Q: What chemical problem does this site on the LTD domain-containing protein from Syntrophomonadaceae pose?

A: Its strands expose aliphatic and aromatic side chains among polar and charged ones, with loops alongside. A binder must cover the greasy parts without burying polar groups unpartnered. All structures and binding effects here are model predictions, not experimental findings.

Q: The target sequence is: MSRKIVIKAISNSPGGKDPNFRLTDEWVCIKNEGTTTENMANWILLNRKPDNKHYYHFHFPARVGNRPMELKPGQSVYVITGHGEDAFVPGDESGPGQFFFYRNFDHFIWNEPGDKALLYSYNHPTVDKESFELVSSKVITE

The starting minibinder, our first parent sequence, is: MKRRKEILRKILELFDHFSPEEREEGKSLIALFLFLTDEFPGSEIPSVADFLEYFLSYFRRLLPDEDYDFLYEKFYNIYNAAYRYAYRRRFR

The two are predicted to dock like this:
Amino acid sequence: MSRKIVIKAISNSPGGKDPNFRLTDEWVCIKNEGTTTENMANWILLNRKPDNKHYYHFHFPARVGNRPMELKPGQSVYVITGHGEDAFVPGDESGPGQFFFYRNFDHFIWNEPGDKALLYSYNHPTVDKESFELVSSKVITE
Amino acid sequence: MKRRKEILRKILELFDHFSPEEREEGKSLIALFLFLTDEFPGSEIPSVADFLEYFLSYFRRLLPDEDYDFLYEKFYNIYNAAYRYAYRRRFR
Repeated sequence: MSRKIVIKAISNSPGGKDPNFRLTDEWVCIKNEGTTTENMANWILLNRKPDNKHYYHFHFPARVGNRPMELKPGQSVYVITGHGEDAFVPGDESGPGQFFFYRNFDHFIWNEPGDKALLYSYNHPTVDKESFELVSSKVITE
Repeated sequence: MKRRKEILRKILELFDHFSPEEREEGKSLIALFLFLTDEFPGSEIPSVADFLEYFLSYFRRLLPDEDYDFLYEKFYNIYNAAYRYAYRRRFR
């Protein structure tokens, strides 16, 4: 039994130079590469800007519709900058199921070299800063 | 720290009527607020304002007006203290 939730990939356009790159083309992919299902309710994905002072955050919901935010082995989550409706797309013969979350921003956020994606799991029972543990990180180099 | 814990306890009591899922979400947002304010000591705190707006917007839908006003007042005072600290550092 192993727990391994990782930031698998970031889709971005450095400096916003590609005029055809849409806000829905910018996303972070998170994958369960472990062997156990993880409940990601109240997990946090941070975008920490290169100055180490500014950030954006995404707070994972407990549910998408009536489906708990449970990421099974092999499944993926896409956290998409642009506009859309949150959804879970069930798996089929072409691949495992996928969660899609939309931040509904009107601007890019993964667009600077040095941007850091930081994924934190939520662990309680106490309400304090130690409720979050770093699980995965990825730095944008370009 | 002792006063901060007492304020947090009073705020958490407002969550007692939430569903278990809503209560955990509220607790996690408070924990995120604490995490973000402690994770970046000595820096500007622009993210505290964003977090507080997100946090308060979420609970605006769930609390009676009186409970929301109490919660808003407690977090707004924390936000103002953090904002004044960042403001003074910028102009010193």

Substitutions are always in the binder. In its second helix, L32 contacts target I44 and F132, while L34 grazes target V127 and D128. How would binding shift with L32->F/L34->Q?

A: It is predicted to weaken. F32 adds target L46 and H57, but Q34 makes no lasting contact, and binder L12, K27 and I30 all lose target V127. Polar glutamine may unsettle the packing around that valine.

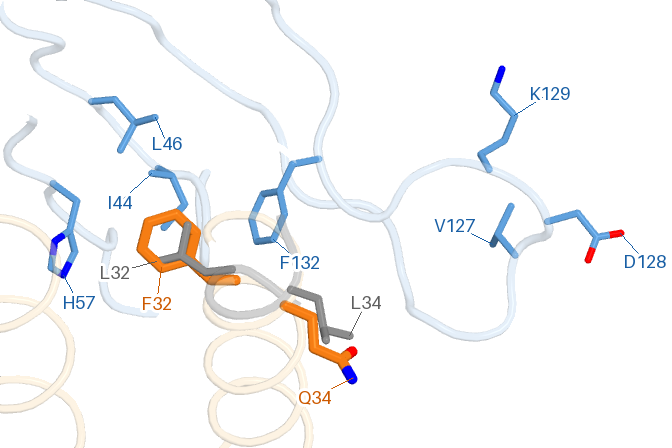
L32->F/L34->Q near target I44, L46 and V127, with old side chains gray, new ones orange and target residues blue. In every panel, a dashed line is a polar contact in that particular model; the text goes by what most predictions agree on, which may be fewer bonds.

Q: Binder E25 rests on target H59, and S28 hydrogen-bonds to target N42 and H59. Is E25->T/S28->A/L32->F a downgrade?

A: No, a predicted upgrade, and it becomes the parent sequence. T25 only skims the target, A28 lies against target N42 and Y122, and F32 reaches target L46. Binder S47 and Y54 gain hydrogen bonds. Credit cannot be divided, but F32 appears in both mutants, casting suspicion on Q34 earlier.

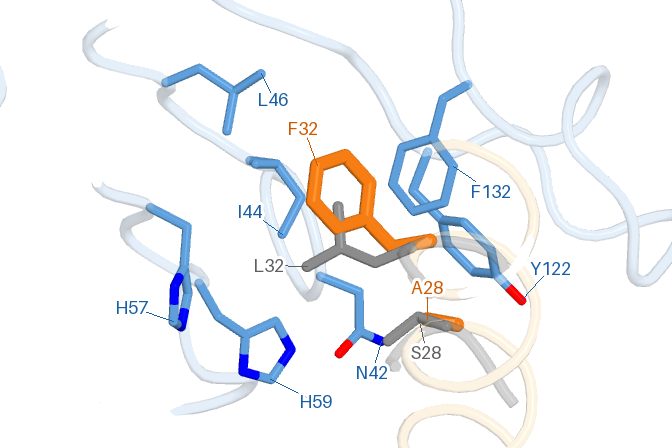
S28->A and L32->F near target N42, I44, L46 and Y122.

Q: Binder F35 contacts target Y120 and K129; A82, in the fourth helix, has no target partner. Would dropping F35->L/A82->G mean missing a better binder?

A: No, predicted binding declines. L35 keeps both partners and adds target F132, so the contacts offer no explanation. Glycine may destabilize its helix.

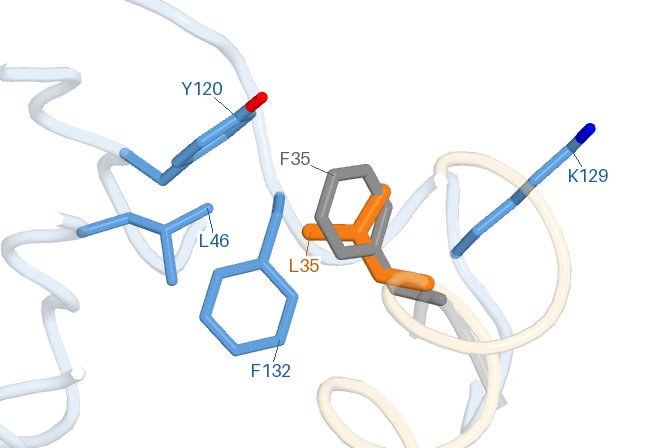
F35->L near target Y120, K129 and F132.

Q: Binder K27 lies against target V127, and D38 against target K129. Does K27->M/D38->S gain or lose affinity?

A: It loses predicted affinity. M27 keeps the valine and S38 hydrogen-bonds to the lysine, but binder S47 and V48 leave target Y55. Removing a negative charge beside the lysine may also cost something.

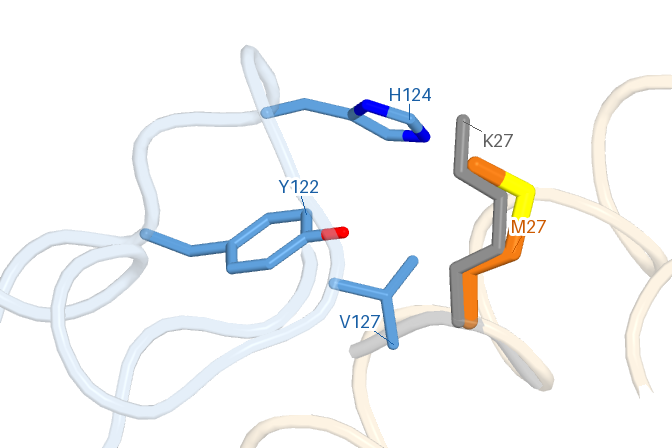
K27->M near target Y122, H124 and V127.

Q: Binder S47, in the third helix, touches target Y55 and hydrogen-bonds to its backbone. With L34 and F35 placed as before, does L34->F/F35->L/S47->F lose affinity?

A: No, it gains in the prediction and becomes the parent sequence. F47 spans target L46, Y55 and H57, while F34 stays peripheral and L35 retains target Y120 and K129. Covering that patch with a ring plausibly outweighs the lost hydrogen bond, though no mutant isolates it.

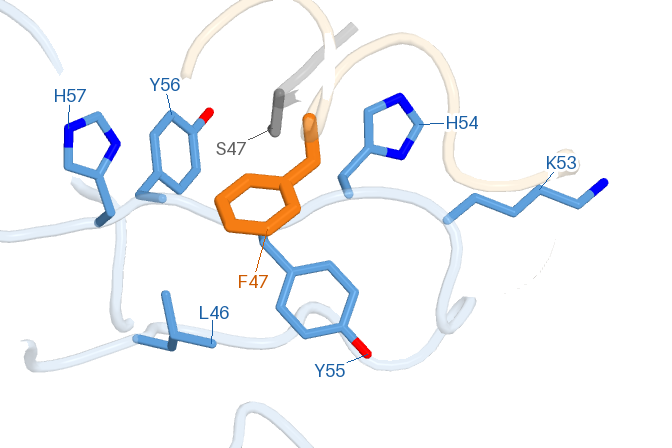
S47->F near target L46, Y55 and H57.

Q: Binder T25 now hydrogen-bonds to target N42, F32 covers target I44, L46, Y120 and F132, and loop residue E44 hydrogen-bonds to target Y55. What would T25->W/F32->M/E44->T do to binding?

A: It would likely weaken greatly. W25 trades its hydrogen bond for contact with target H59, M32 loses target Y120, and T44 just brushes target N52. Any of these losses could matter.

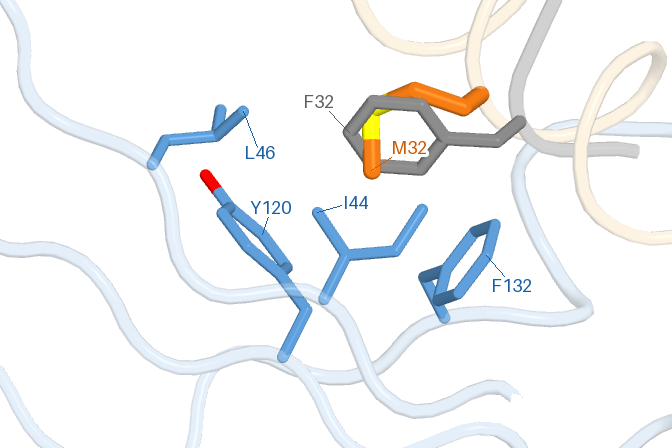
F32->M near target I44, L46, Y120 and F132.

Q: Binder L8, in the first helix, touches target V127, and E24 hydrogen-bonds to target Y122 and H124. Should L8->V/E24->L count as a downgrade?

A: No, it is a computed upgrade and the new parent sequence. V8 keeps the valine, L24 settles against target Y122 and P125, and binder D38 forms a salt bridge with target K129. Those two rings may suit a nonpolar neighbor better than a carboxylate, which is costly to strip of water.

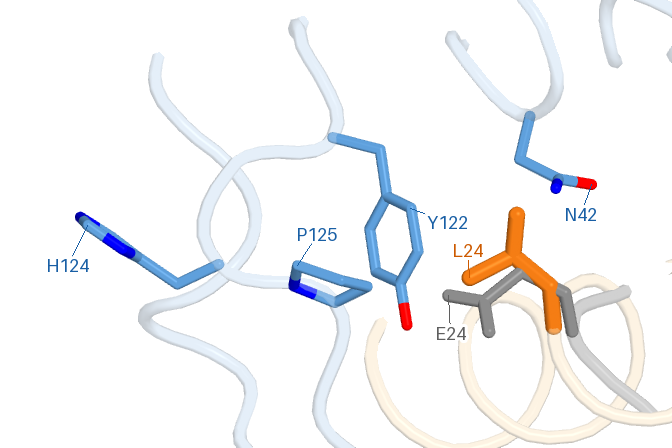
E24->L near target Y122, H124 and P125.

Q: Binder R3 has no target partner, A31 sits against target V127 and F132, and E44 now lies along target N52, K53 and H54. Would I miss a better binder by skipping R3->T/A31->S/E44->D?

A: No, predicted binding falls sharply. The mutant cannot be placed reliably on the target, leaving the cause open.

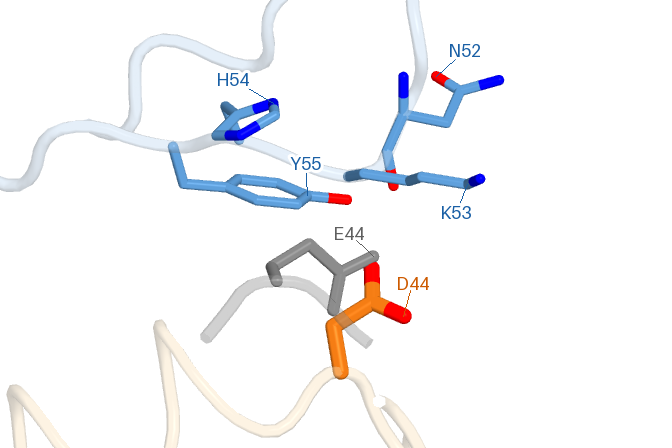
E44->D overlaid on the parent's pose, near target N52, K53 and H54.

Q: Binder F40, in the loop, contacts target R48 and Y55. Tell me whether A31->R/F40->Y/E44->Q gains or loses affinity.

A: It is predicted to lose a great deal. Q44 hydrogen-bonds to the backbone of target N52, but Y40 makes only glancing contacts. R31 keeps just target F132, and binder V8, L12 and K27 also lose target V127. Arginine may be too bulky for the alanine's niche.

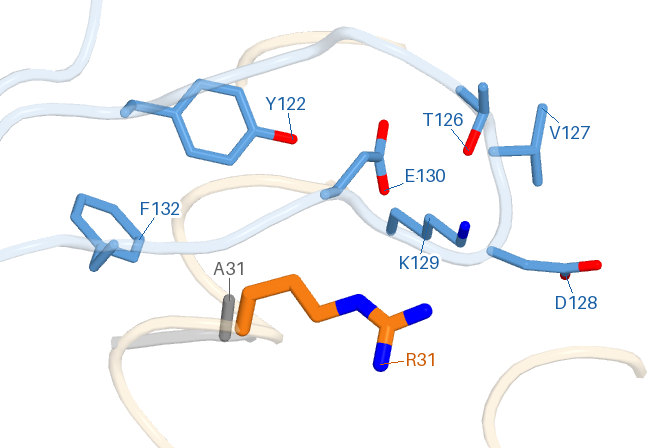
A31->R near target V127 and F132.

Q: Binder A81, in the fourth helix, has no target partner. Does A31->S/A81->E lose affinity?

A: No, predicted affinity is about the same, and the parent sequence stays. S31 keeps target F132 and hydrogen-bonds to the backbone of target T126 and D128, while E81 makes no lasting contact. A small hydroxyl with partners seems tolerable here.

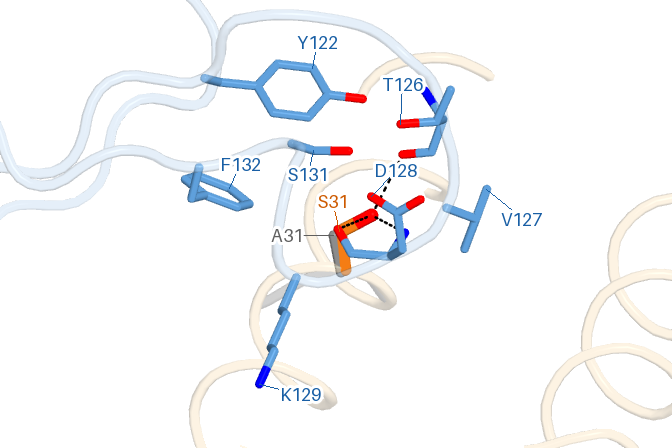
A31->S near target T126, D128 and F132.

Q: Binder R90 also lacks a target partner. How would binding respond to A31->S/E44->D/R90->A?

A: It would probably become much weaker. No dependable binding position emerges, and this is again a mutant pairing S31 with D44.

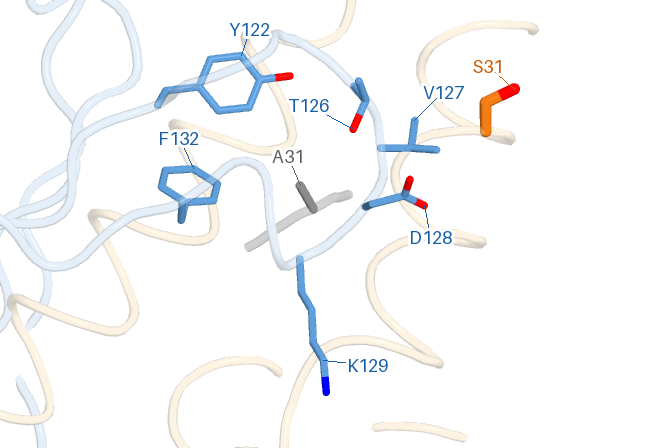
A31->S overlaid on the parent's pose, near target V127 and F132.

Q: Binder F34 grazes target V127 and K129, and L35 rests on target Y120 and K129. Is F34->E/L35->R a downgrade?

A: Yes, a large predicted one, with no trustworthy placement. Two charges replace nonpolar side chains, and the arginine may be repelled by target K129.

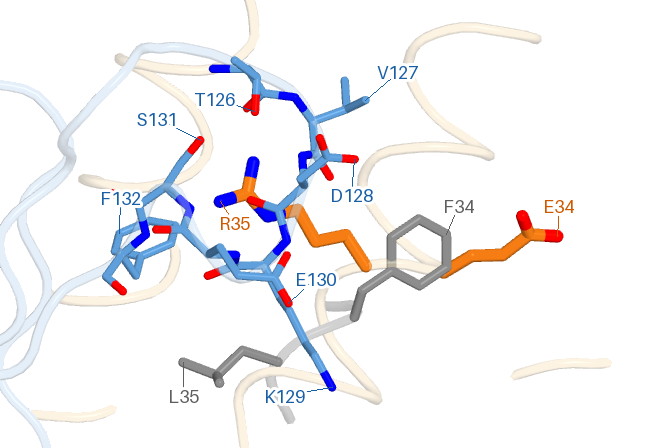
F34->E/L35->R overlaid on the parent's pose, near target V127, K129 and F132.

Q: I'm tempted to omit A31->S/E44->D on its own, which alters the contacts with target V127 and the loop around target K53. Would I miss anything better?

A: No, computed binding drops steeply. The binder shifts, and neither new residue holds the target. Since S31 is tolerated alongside E81, suspicion falls on D44 or the combination. Aspartate may be too short to lie along the target loop.

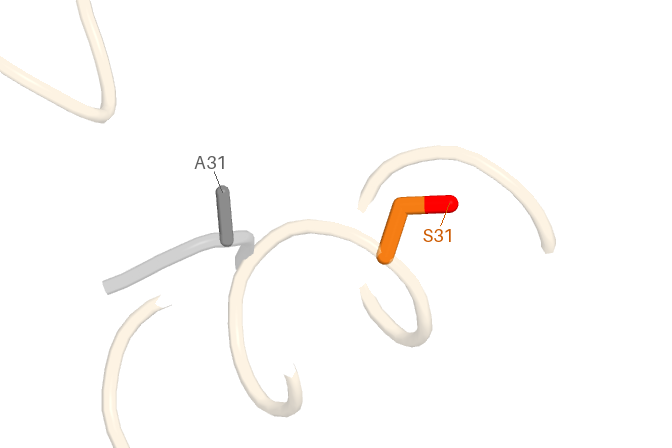
A31->S, with the parent overlaid on the mutant's pose and no target residues drawn.

Q: Binder D50, in the third helix, skims target H57. Does F34->S/F40->Y/D50->Y gain or lose affinity?

A: It loses heavily in the model. S34 touches target K129, Y40 hydrogen-bonds to target Y120, and Y50 meets target H57. However, binder V8, F47 and F51 lose target V127, Y55 and H57, respectively. The new contacts may come at the expense of existing packing.

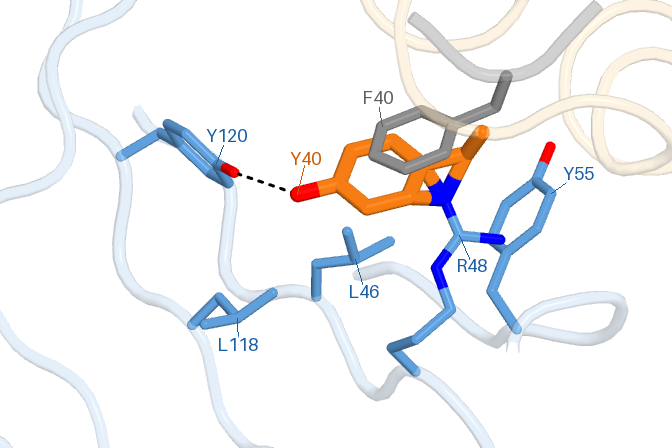
F40->Y near target L46, R48, Y55 and Y120.

Q: Binder A28 nestles against target N42 and Y122, with a backbone hydrogen bond to the latter, and L35 still meets target Y120 and K129. Does A28->L/L35->I lose affinity?

A: Yes, the predicted loss is large, and the mutant's placement is uncertain. Leucine may crowd a close approach, although isoleucine, branched next to the backbone, could also disturb the helix.

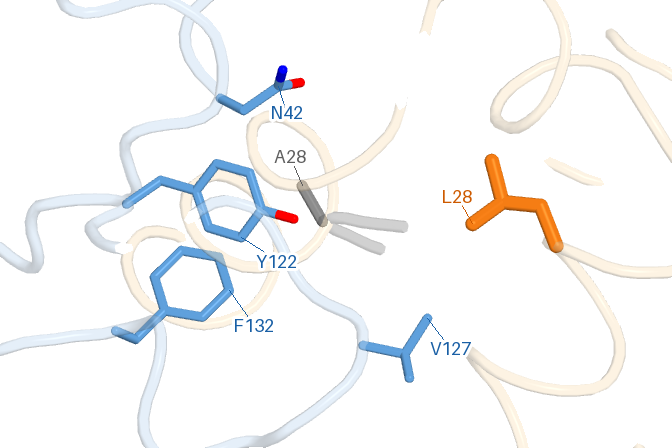
A28->L overlaid on the parent's pose, near target N42 and Y122.

Q: Binder Y54, in the third helix, contacts target H57 and hydrogen-bonds to target H59. How would binding shift if it and the contact residues L24 and F40 become L24->A/F40->V/Y54->N?

A: It would likely weaken considerably. A24 loses target Y122, V40 loses target R48, and N54 holds neither histidine. All three side chains shrink, probably leaving too little surface covered.

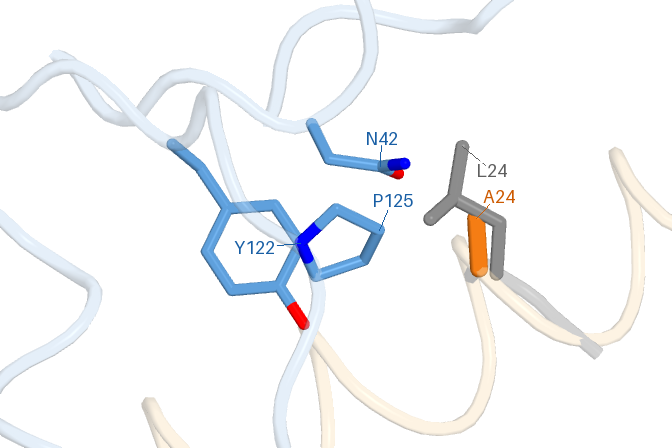
L24->A near target N42, Y122 and P125.

Q: Binder L24 and A28 both touch target Y122, and E44 lines the target loop. Is L24->Y/A28->Y/E44->G a downgrade?

A: Yes, a severe one by prediction. Both tyrosines hydrogen-bond to target N42, Y28 contacts a broad patch, and G44 bonds to the backbone of target K53. Yet binder E21 loses its salt bridge with target R63, and T25 its hydrogen bond. The rings may wedge the helix out of place, or glycine may loosen the loop.

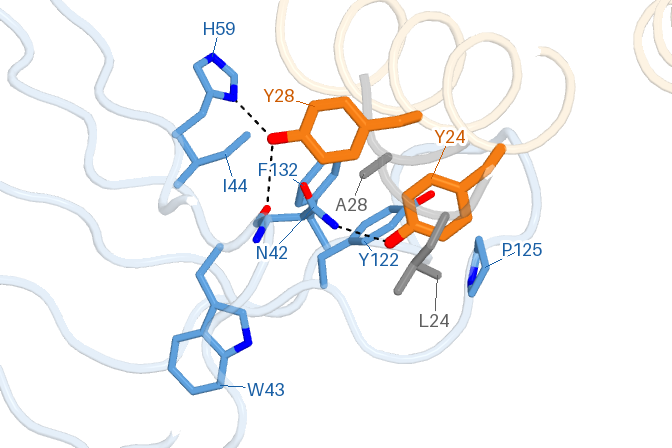
L24->Y and A28->Y near target N42, H59 and Y122.

Q: Which design is best overall?

A: The parent sequence carrying L8->V/E24->L/E25->T/S28->A/L32->F/L34->F/F35->L/S47->F. It is predicted to bind far better than the start, with a confidently modelled interface.

Its sequence is: MKRRKEIVRKILELFDHFSPEERLTGKALIAFFFLLTDEFPGSEIPFVADFLEYFLSYFRRLLPDEDYDFLYEKFYNIYNAAYRYAYRRRFR

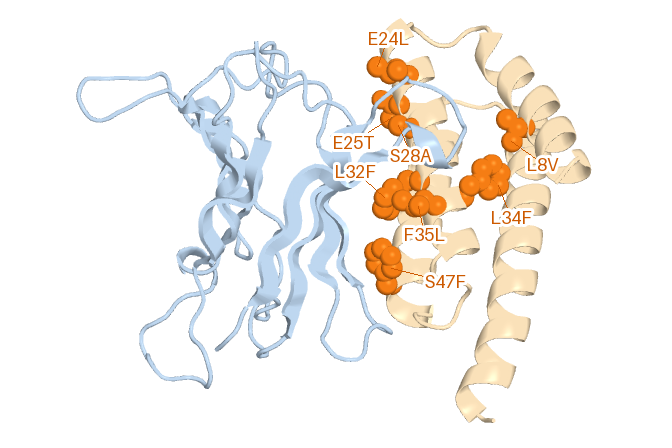
The final complex, with the target pale blue, the binder pale orange and side chains changed from the start as orange spheres.

Q: What does this target want from a binder?

A: The predictions favor a nonpolar core. Binder F32 and F47 cover the strand surface around target L46, F40 meets target R48 and Y55, and Y54 meets target H57 and H59. Binder L24 lies against target Y122 and P125, L35 against target Y120, and V8, L12, K27 and I30 surround target V127.

They also favor small residues at binder positions 28 and 31, with polar partners around the rim: binder E21 for target R63, T25 for target N42, D38 and E39 for target K129, and E44 along the target loop.

They disfavor bulk at binder positions 28 and 31, polar or charged replacements at 34 and 35, shrinking the contacting aromatics at 32, 40 and 54, and replacing E44. Every mutant combines substitutions, so each of these preferences remains an inference.